Engineer: What surface of the target does the binder cover?

Analyst: A largely hydrophobic patch of strand, loop and helix on a PDZ domain-containing protein from Chelicerata, with an arginine alongside. The binder, a 70-residue minibinder, meets it with its first and third helices. All structures and outcomes here are computational predictions, not measurements.

Engineer: The target sequence is: MEFPAARREPRKVVLAKGPTGLGFNIVGGEDGEGIFISFILAGAPADASGELRRGDQILSVNGVDLRHATHEQAAAALKGAGHTVTMVVQYRPDVALDRVVGGQPLSSRLWTFFH

The starting binder is: PKYIIKLIFDFMEENQKKVKTEEDIKEVMKKFEEMKEEMKKNGVSEEVIKYQEELRKFFKEALEIRLKNQ

Backbone model:
């Protein structure tokens, strides 16, 4: 397999919560390997922004570092972020697929629902 | 088993675009149940089946909230 042409650069995304929160689901946080967006609800703020996608790693929320966070820490950061959520994300589709497809999905049952 | 979880998320991403009504949600939930029965027939572990059911409940709630707020 050829090395991907380039890793995507981290990017800053600012979202406002709606009635459903931001409208995405996260996986990961089992072994400090990262927190990844696994699903984006169509029509919710995350989708409407056009700035997030399935496979993005969440590196931070409102300045709180999530690179090695547990799922619970990431959920708490997103829940406690207030109305305006500033995220730094990095598109990591090959890594995110390993977390979703690999042998870790059951240990990643620490799903966070729309916070 | 590693492709099963990817297939569930692929299913959710594709089918959410087709949901416009409560009846559409019922149809998608029926497809989820059919997927679960096929997984059981093919010997997929109870733990993966339980996870698929958790994703179904999540997806149903997400779709209902979206429909309510349109």
């Amino acid at each position: 397999m050829e090395f991907p042409a380039a890793r995507r650069e981290p990017r800053k995304v600012v979202l406002a919560k709606g009635p459903t929160g931001l409208g995405f689901n996260i996986v990961g946080g089992e072994d400090g390997e990262g927190i990844f967006i696994s699903f984006i609800l169509a029509g919710a703020p995350a989708d409407a922004s056009g700035e997030l996608r399935r496979g993005d790693q969440i590196l931070s929320v409102n300045g709180v570092d999530l690179r090695h966070a547990t799922h619970e820490q990431a959920a708490a950061a997103l829940k406690g972020a207030g109305h305006t959520v500033t995220m730094v994300v990095q598109y990591r589709p090959d890594v995110a697929l390993d977390r979703v497809v690999g042998g870790q999905p059951l240990s990643s049952r620490l799903w966070t629902f729309f916070h | 088993p590693k492709y099963i979880i990817k297939l569930i998320f692929d299913f959710m991403e594709e089918n959410q675009k087709k949901v416009k009504t409560e009846e559409d949600i019922k149809e998608v939930m029926k497809k989820f149940e059919e997927m679960k029965e096929e997984m059981k027939k093919n010997g997929v572990s109870e733990e993966v089946i339980k996870y698929q059911e958790e994703l179904r409940k999540f997806f149903k709630e997400a779709l209902e909230i979206r429909l309510k707020n349109q």

Call the best design so far the template. Does F9L, in helix 1, show enhanced predicted affinity over the start?

Analyst: Yes, enhanced. F9 packs on the target's S38, V100 and W111. Leucine keeps the last two, packs on target R54 and makes a backbone hydrogen bond to it, while binder K2 gains a salt bridge with target D98. The smaller side chain may let the helix settle closer. This design becomes the template.

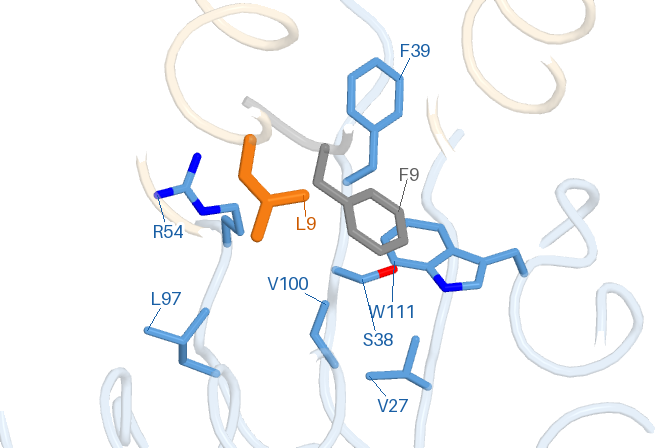
F9L near target S38, R54, V100 and W111, with the old side chain gray, the new one orange and target residues blue. Here and below, any dashes link polar atoms that lie close in one sampled model; only those that persist from model to model count as bonds in the text.

Engineer: Describe the change in predicted affinity from K6P/F59W.

Analyst: It falls sharply, and no reliable pose emerges. In the template, K6 touches target L97, and F59 in helix 3 touches target F39. Proline may break helix 1, or tryptophan may crowd the interface; the two effects can't be separated.

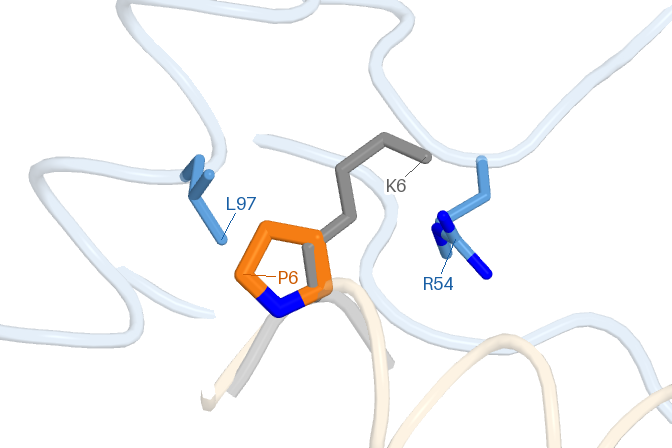
K6P laid onto the template's pose, with target R54 and L97.

Engineer: Would Q16F/R66Q be expected to raise or lower binding?

Analyst: Lower it greatly, most likely, with no dependable placement of the binder. Q16 in helix 1 lies against the target's F39, L41 and A42 and hydrogen-bonds to the backbone of I40 and A42, which a phenyl ring cannot do. R66 in helix 3 touches target L41, so its replacement may also contribute.

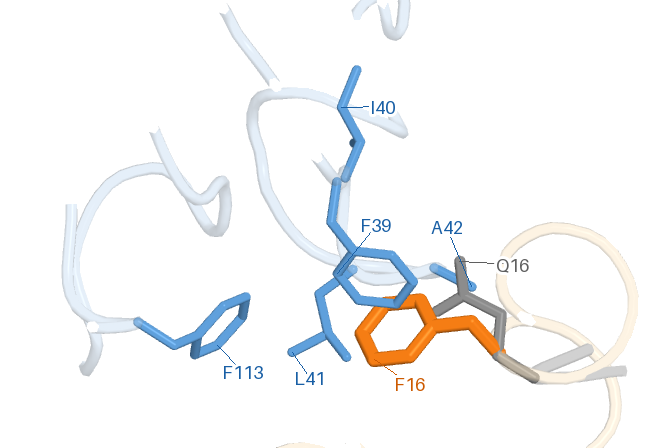
Q16F laid onto the template's pose, with target F39, I40, L41 and A42.

Engineer: Could F58D weaken the interaction?

Analyst: Yes, it is predicted to weaken it severely. F58 in helix 3 rests against the target's N25, F39, W111 and F113, whereas aspartate only grazes W111. A short, charged side chain presumably suits this aromatic cluster poorly.

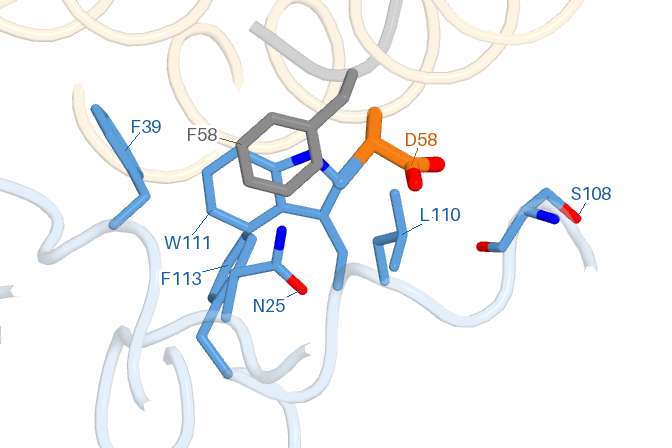
F58D with target N25, F39, W111 and F113.

Engineer: Claim: L9I and the template bind about equally. True or false?

Analyst: False; it is predicted to bind far worse. L9 sits against target R54, V100 and W111, but isoleucine yields no trustworthy complex. The two residues are equal in size, so shape is the likely issue: isoleucine branches right beside the backbone.

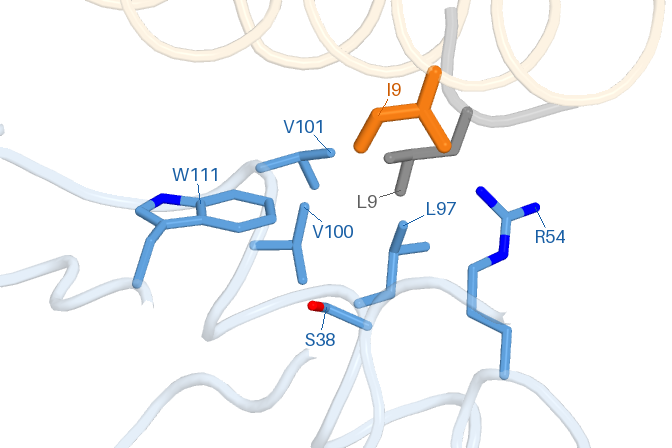
L9I with target R54, V100 and W111.

Engineer: Does I65M show enhanced predicted affinity?

Analyst: No, greatly diminished. I65, late in helix 3, touches target F114, and methionine touches both F113 and F114. The contacts don't explain the drop.

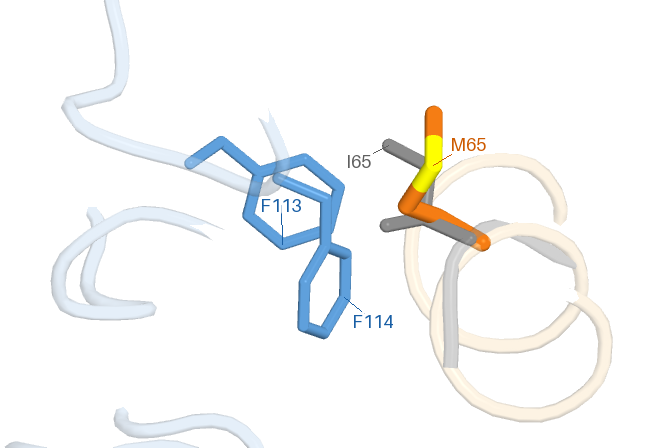
I65M with target F113 and F114.

Engineer: How does predicted affinity change with I5R/A62G?

Analyst: It falls steeply, and the binder shifts. I5 in helix 1 lies on target V101, while arginine meets G103 and Q104. A62 in helix 3 lies on target F113, while glycine just brushes L41. The binder's K2 salt bridge and L9 hydrogen bond also go. Either a charge at a hydrophobic spot or a helix-loosening glycine could be responsible.

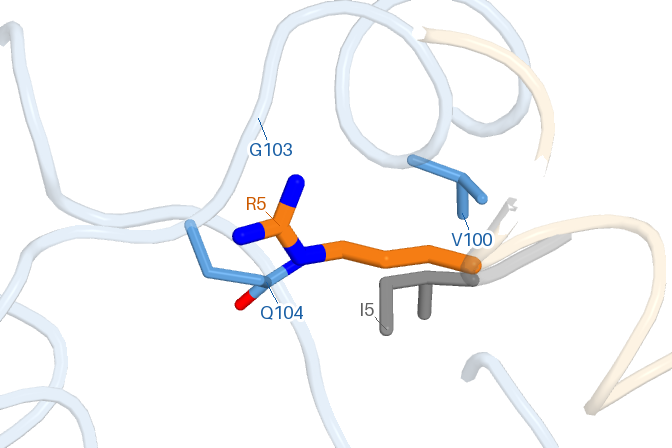
I5R with the old binder laid onto the new pose, near target V100, G103 and Q104.

Engineer: Should D10E/L55A raise or lower binding?

Analyst: Lower it by a lot, the predictions say. D10 in helix 1 forms a salt bridge with target R54, but the longer glutamate finds no stable partner, and binder L9 loses R54 too. At 55 in helix 3, alanine still touches target W111, with less bulk than leucine. Either mutation may be costly.

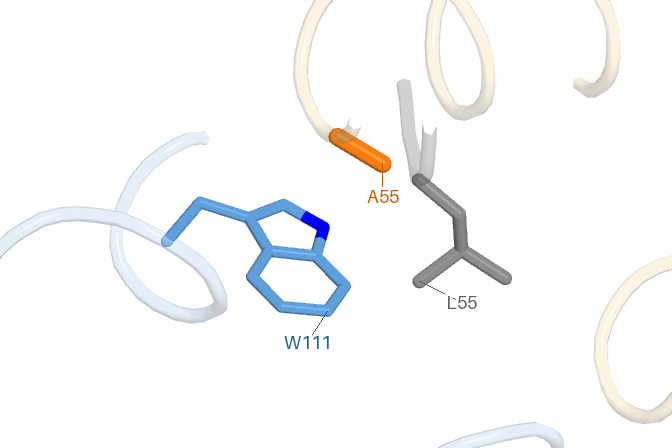
L55A with target W111.

Engineer: Could K2E/D10E weaken the interaction?

Analyst: Yes, it likely weakens it drastically; the predicted pose is unreliable. K2 lies on target L97 and V101 and pairs with D98, which glutamate would be expected to repel. D10E again alters a partner of target R54, though neither design isolates that mutation.

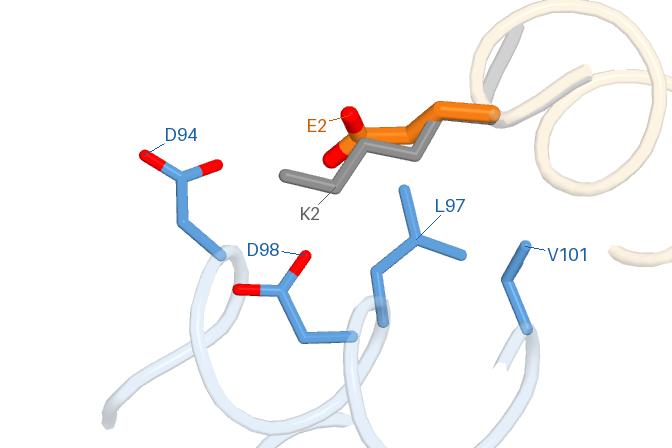
K2E laid onto the template's pose, with target D94, L97, D98 and V101.

Engineer: Claim: F58L binds about as well as the template. True or false?

Analyst: False; predicted binding is worse. Leucine keeps target N25 and W111 but loses F39 and F113, and binder Y51 loses a hydrogen bond to W111. The penalty is milder than with aspartate, suggesting that hydrophobicity helps but the ring's reach matters too.

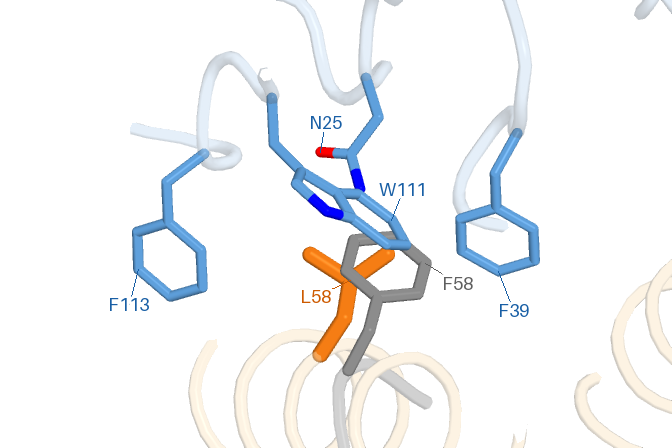
F58L with target N25, F39, W111 and F113.

Engineer: Does L55F/I65F show enhanced predicted affinity?

Analyst: Yes, enhanced. Position 55 trades target W111 for V100, L106 and L110. Position 65 keeps target F114 and adds T20 and L41. Binder Y51 also swaps its bond to W111 for bonds to the backbone of target V101 and G102. The rings plausibly fill hydrophobic space at both ends of the helix 3 interface, though neither can claim the gain alone. This becomes the template, carrying F9L/L55F/I65F.

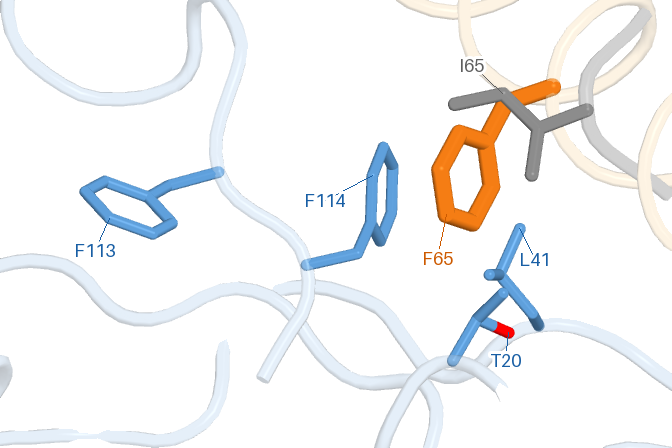
I65F with target T20, L41 and F114.

Engineer: Describe the predicted effect of F58S/R66L on affinity.

Analyst: It falls. F58 now lies against target N25, F39, L110 and F114, while serine scarcely reaches L110 and W111. At 66, leucine keeps arginine's contact with target A42 and adds L41. Losing the ring is the likelier cause, given the other replacements at 58.

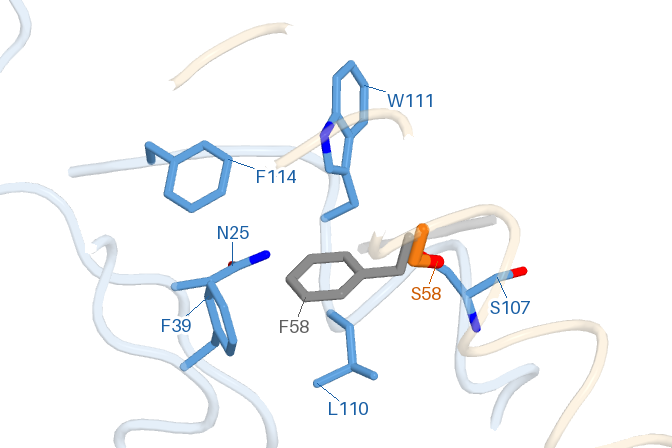
F58S with target N25, F39, L110, W111 and F114.

Engineer: Would Y51I/E61G be expected to raise or lower binding?

Analyst: Neither; it would likely leave binding about unchanged, and the template stays. Y51 touches target V101 and L106 and hydrogen-bonds to the backbone of V101 and G102, while isoleucine only skims L106. Glycine gives up E61's contact with target W111. These helix 3 contacts seem dispensable, at least when removed together.

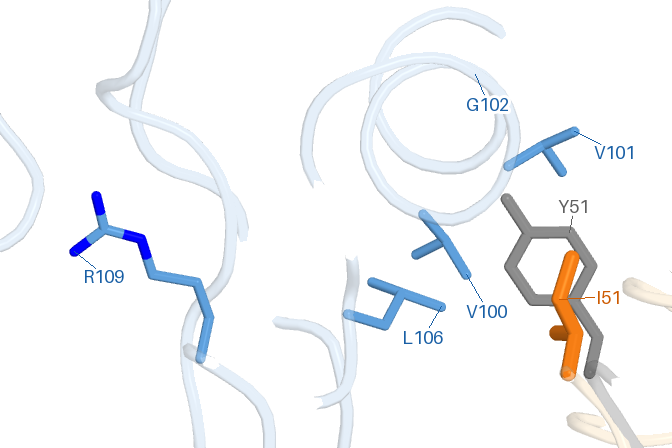
Y51I with target V101, G102 and L106.

Engineer: Could K57A weaken the interaction?

Analyst: Yes, it is predicted to weaken it greatly. Neither lysine nor alanine at this helix 3 position holds a lasting contact with the target. Binder F58 moves from target L110 to W111, and binder E61 loses W111, but such small changes don't account for so large a loss.

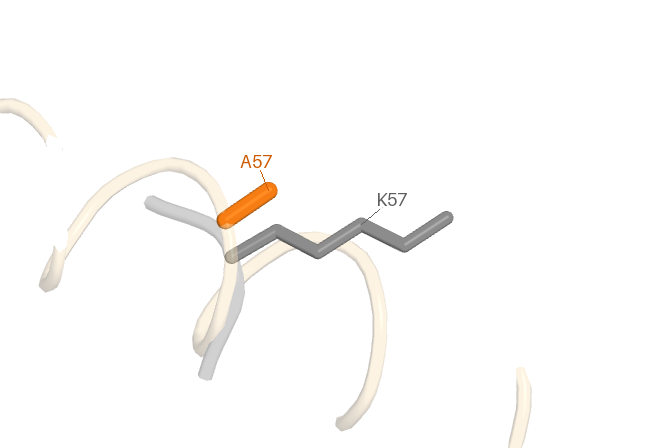
K57A, with no target residue close enough to be drawn.

Engineer: Claim: F65L and the template bind about equally. True or false?

Analyst: False; it is predicted to bind worse. F65 spans target T20, L41 and F114, whereas leucine hardly reaches even F114. As the only mutation here, it suggests that this ring contributes in its own right, probably by bridging those loop residues.

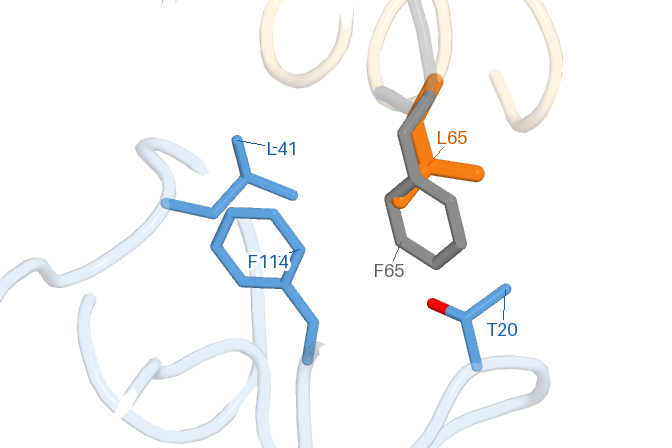
F65L with target T20, L41 and F114.

Engineer: Does Q16E/E61Q show enhanced predicted affinity?

Analyst: No, much diminished. Glutamate keeps Q16's packing and its hydrogen bond to target A42, but loses the one to I40. Q61 touches target W111 just as E61 does. I suspect position 16, since glutamate lacks the amide's hydrogen donor and puts a charge against the target's backbone, but the pairing leaves that unproven.

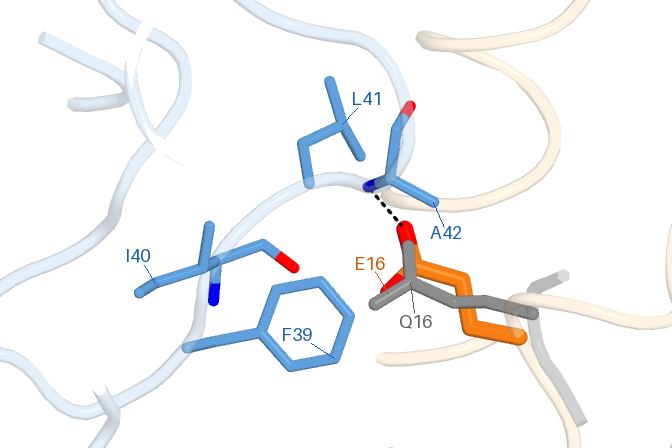
Q16E with target F39, I40, L41 and A42.

Engineer: What happens to predicted affinity with E13D/K57E?

Analyst: It holds steady, so the template stays. At 13 in helix 1, aspartate loses glutamate's packing on target R54 but keeps the salt bridge. E57, like K57, has no persistent target contact. Since reversing that charge is tolerated here, losing it is a poor explanation for K57A.

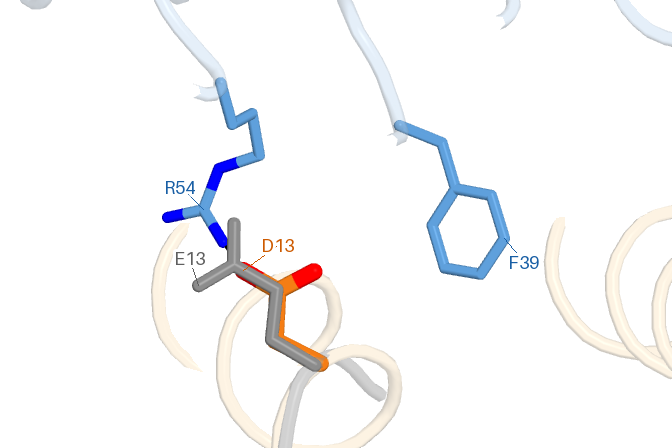
E13D with target F39 and R54.

Engineer: Is Q16N expected to raise or lower binding?

Analyst: Lower it, most likely. Asparagine keeps both hydrogen bonds, to the backbone of target I40 and A42, but no longer touches L41. Binder F58 and A62 also lose target F114. The amide seems to suit the site, but the shorter side chain apparently fits less well.

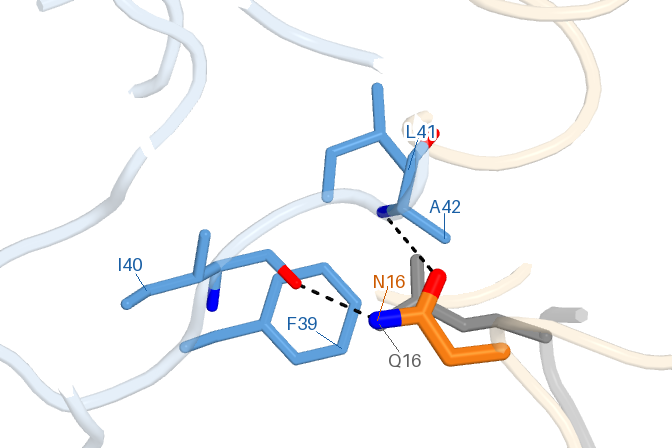
Q16N with target F39, I40, L41 and A42.

Engineer: Which design is best overall?

Analyst: F9L/L55F/I65F, which has a confidently modelled interface and is predicted to bind far better than the start. Its sequence is: PKYIIKLILDFMEENQKKVKTEEDIKEVMKKFEEMKEEMKKNGVSEEVIKYQEEFRKFFKEALEFRLKNQ

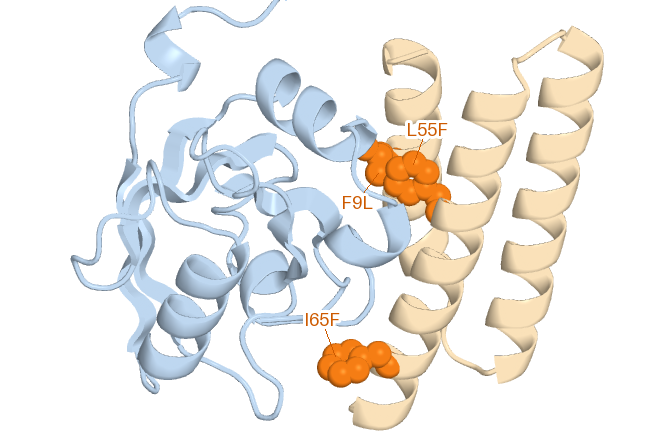
The final complex, with the target pale blue, the binder pale orange and the side chains that differ from the start as orange spheres.

Engineer: So what does this target want from a binder?

Analyst: On helix 3, the predictions favor aromatic rings: F58 against target N25, F39, L110 and F114, F65 across T20, L41 and F114, and, with less direct evidence, F55 against V100, L106 and L110. On helix 1, they favor leucine at 9 beside target R54, and glutamine at 16, bonding to the backbone of I40 and A42. The best design also keeps K2 paired with target D98, and D10 and E13 with R54, although aspartate appears to serve at 13. Binder positions 51 and 61 look more forgiving.

The predictions disfavor smaller or charged residues at 58, leucine or methionine at 65, isoleucine at 9, asparagine at 16 and, for unclear reasons, alanine at 57. On evidence from paired mutations only, they also argue against proline at 6, arginine at 5, phenylalanine at 16, and glutamate at 2, 10 or 16.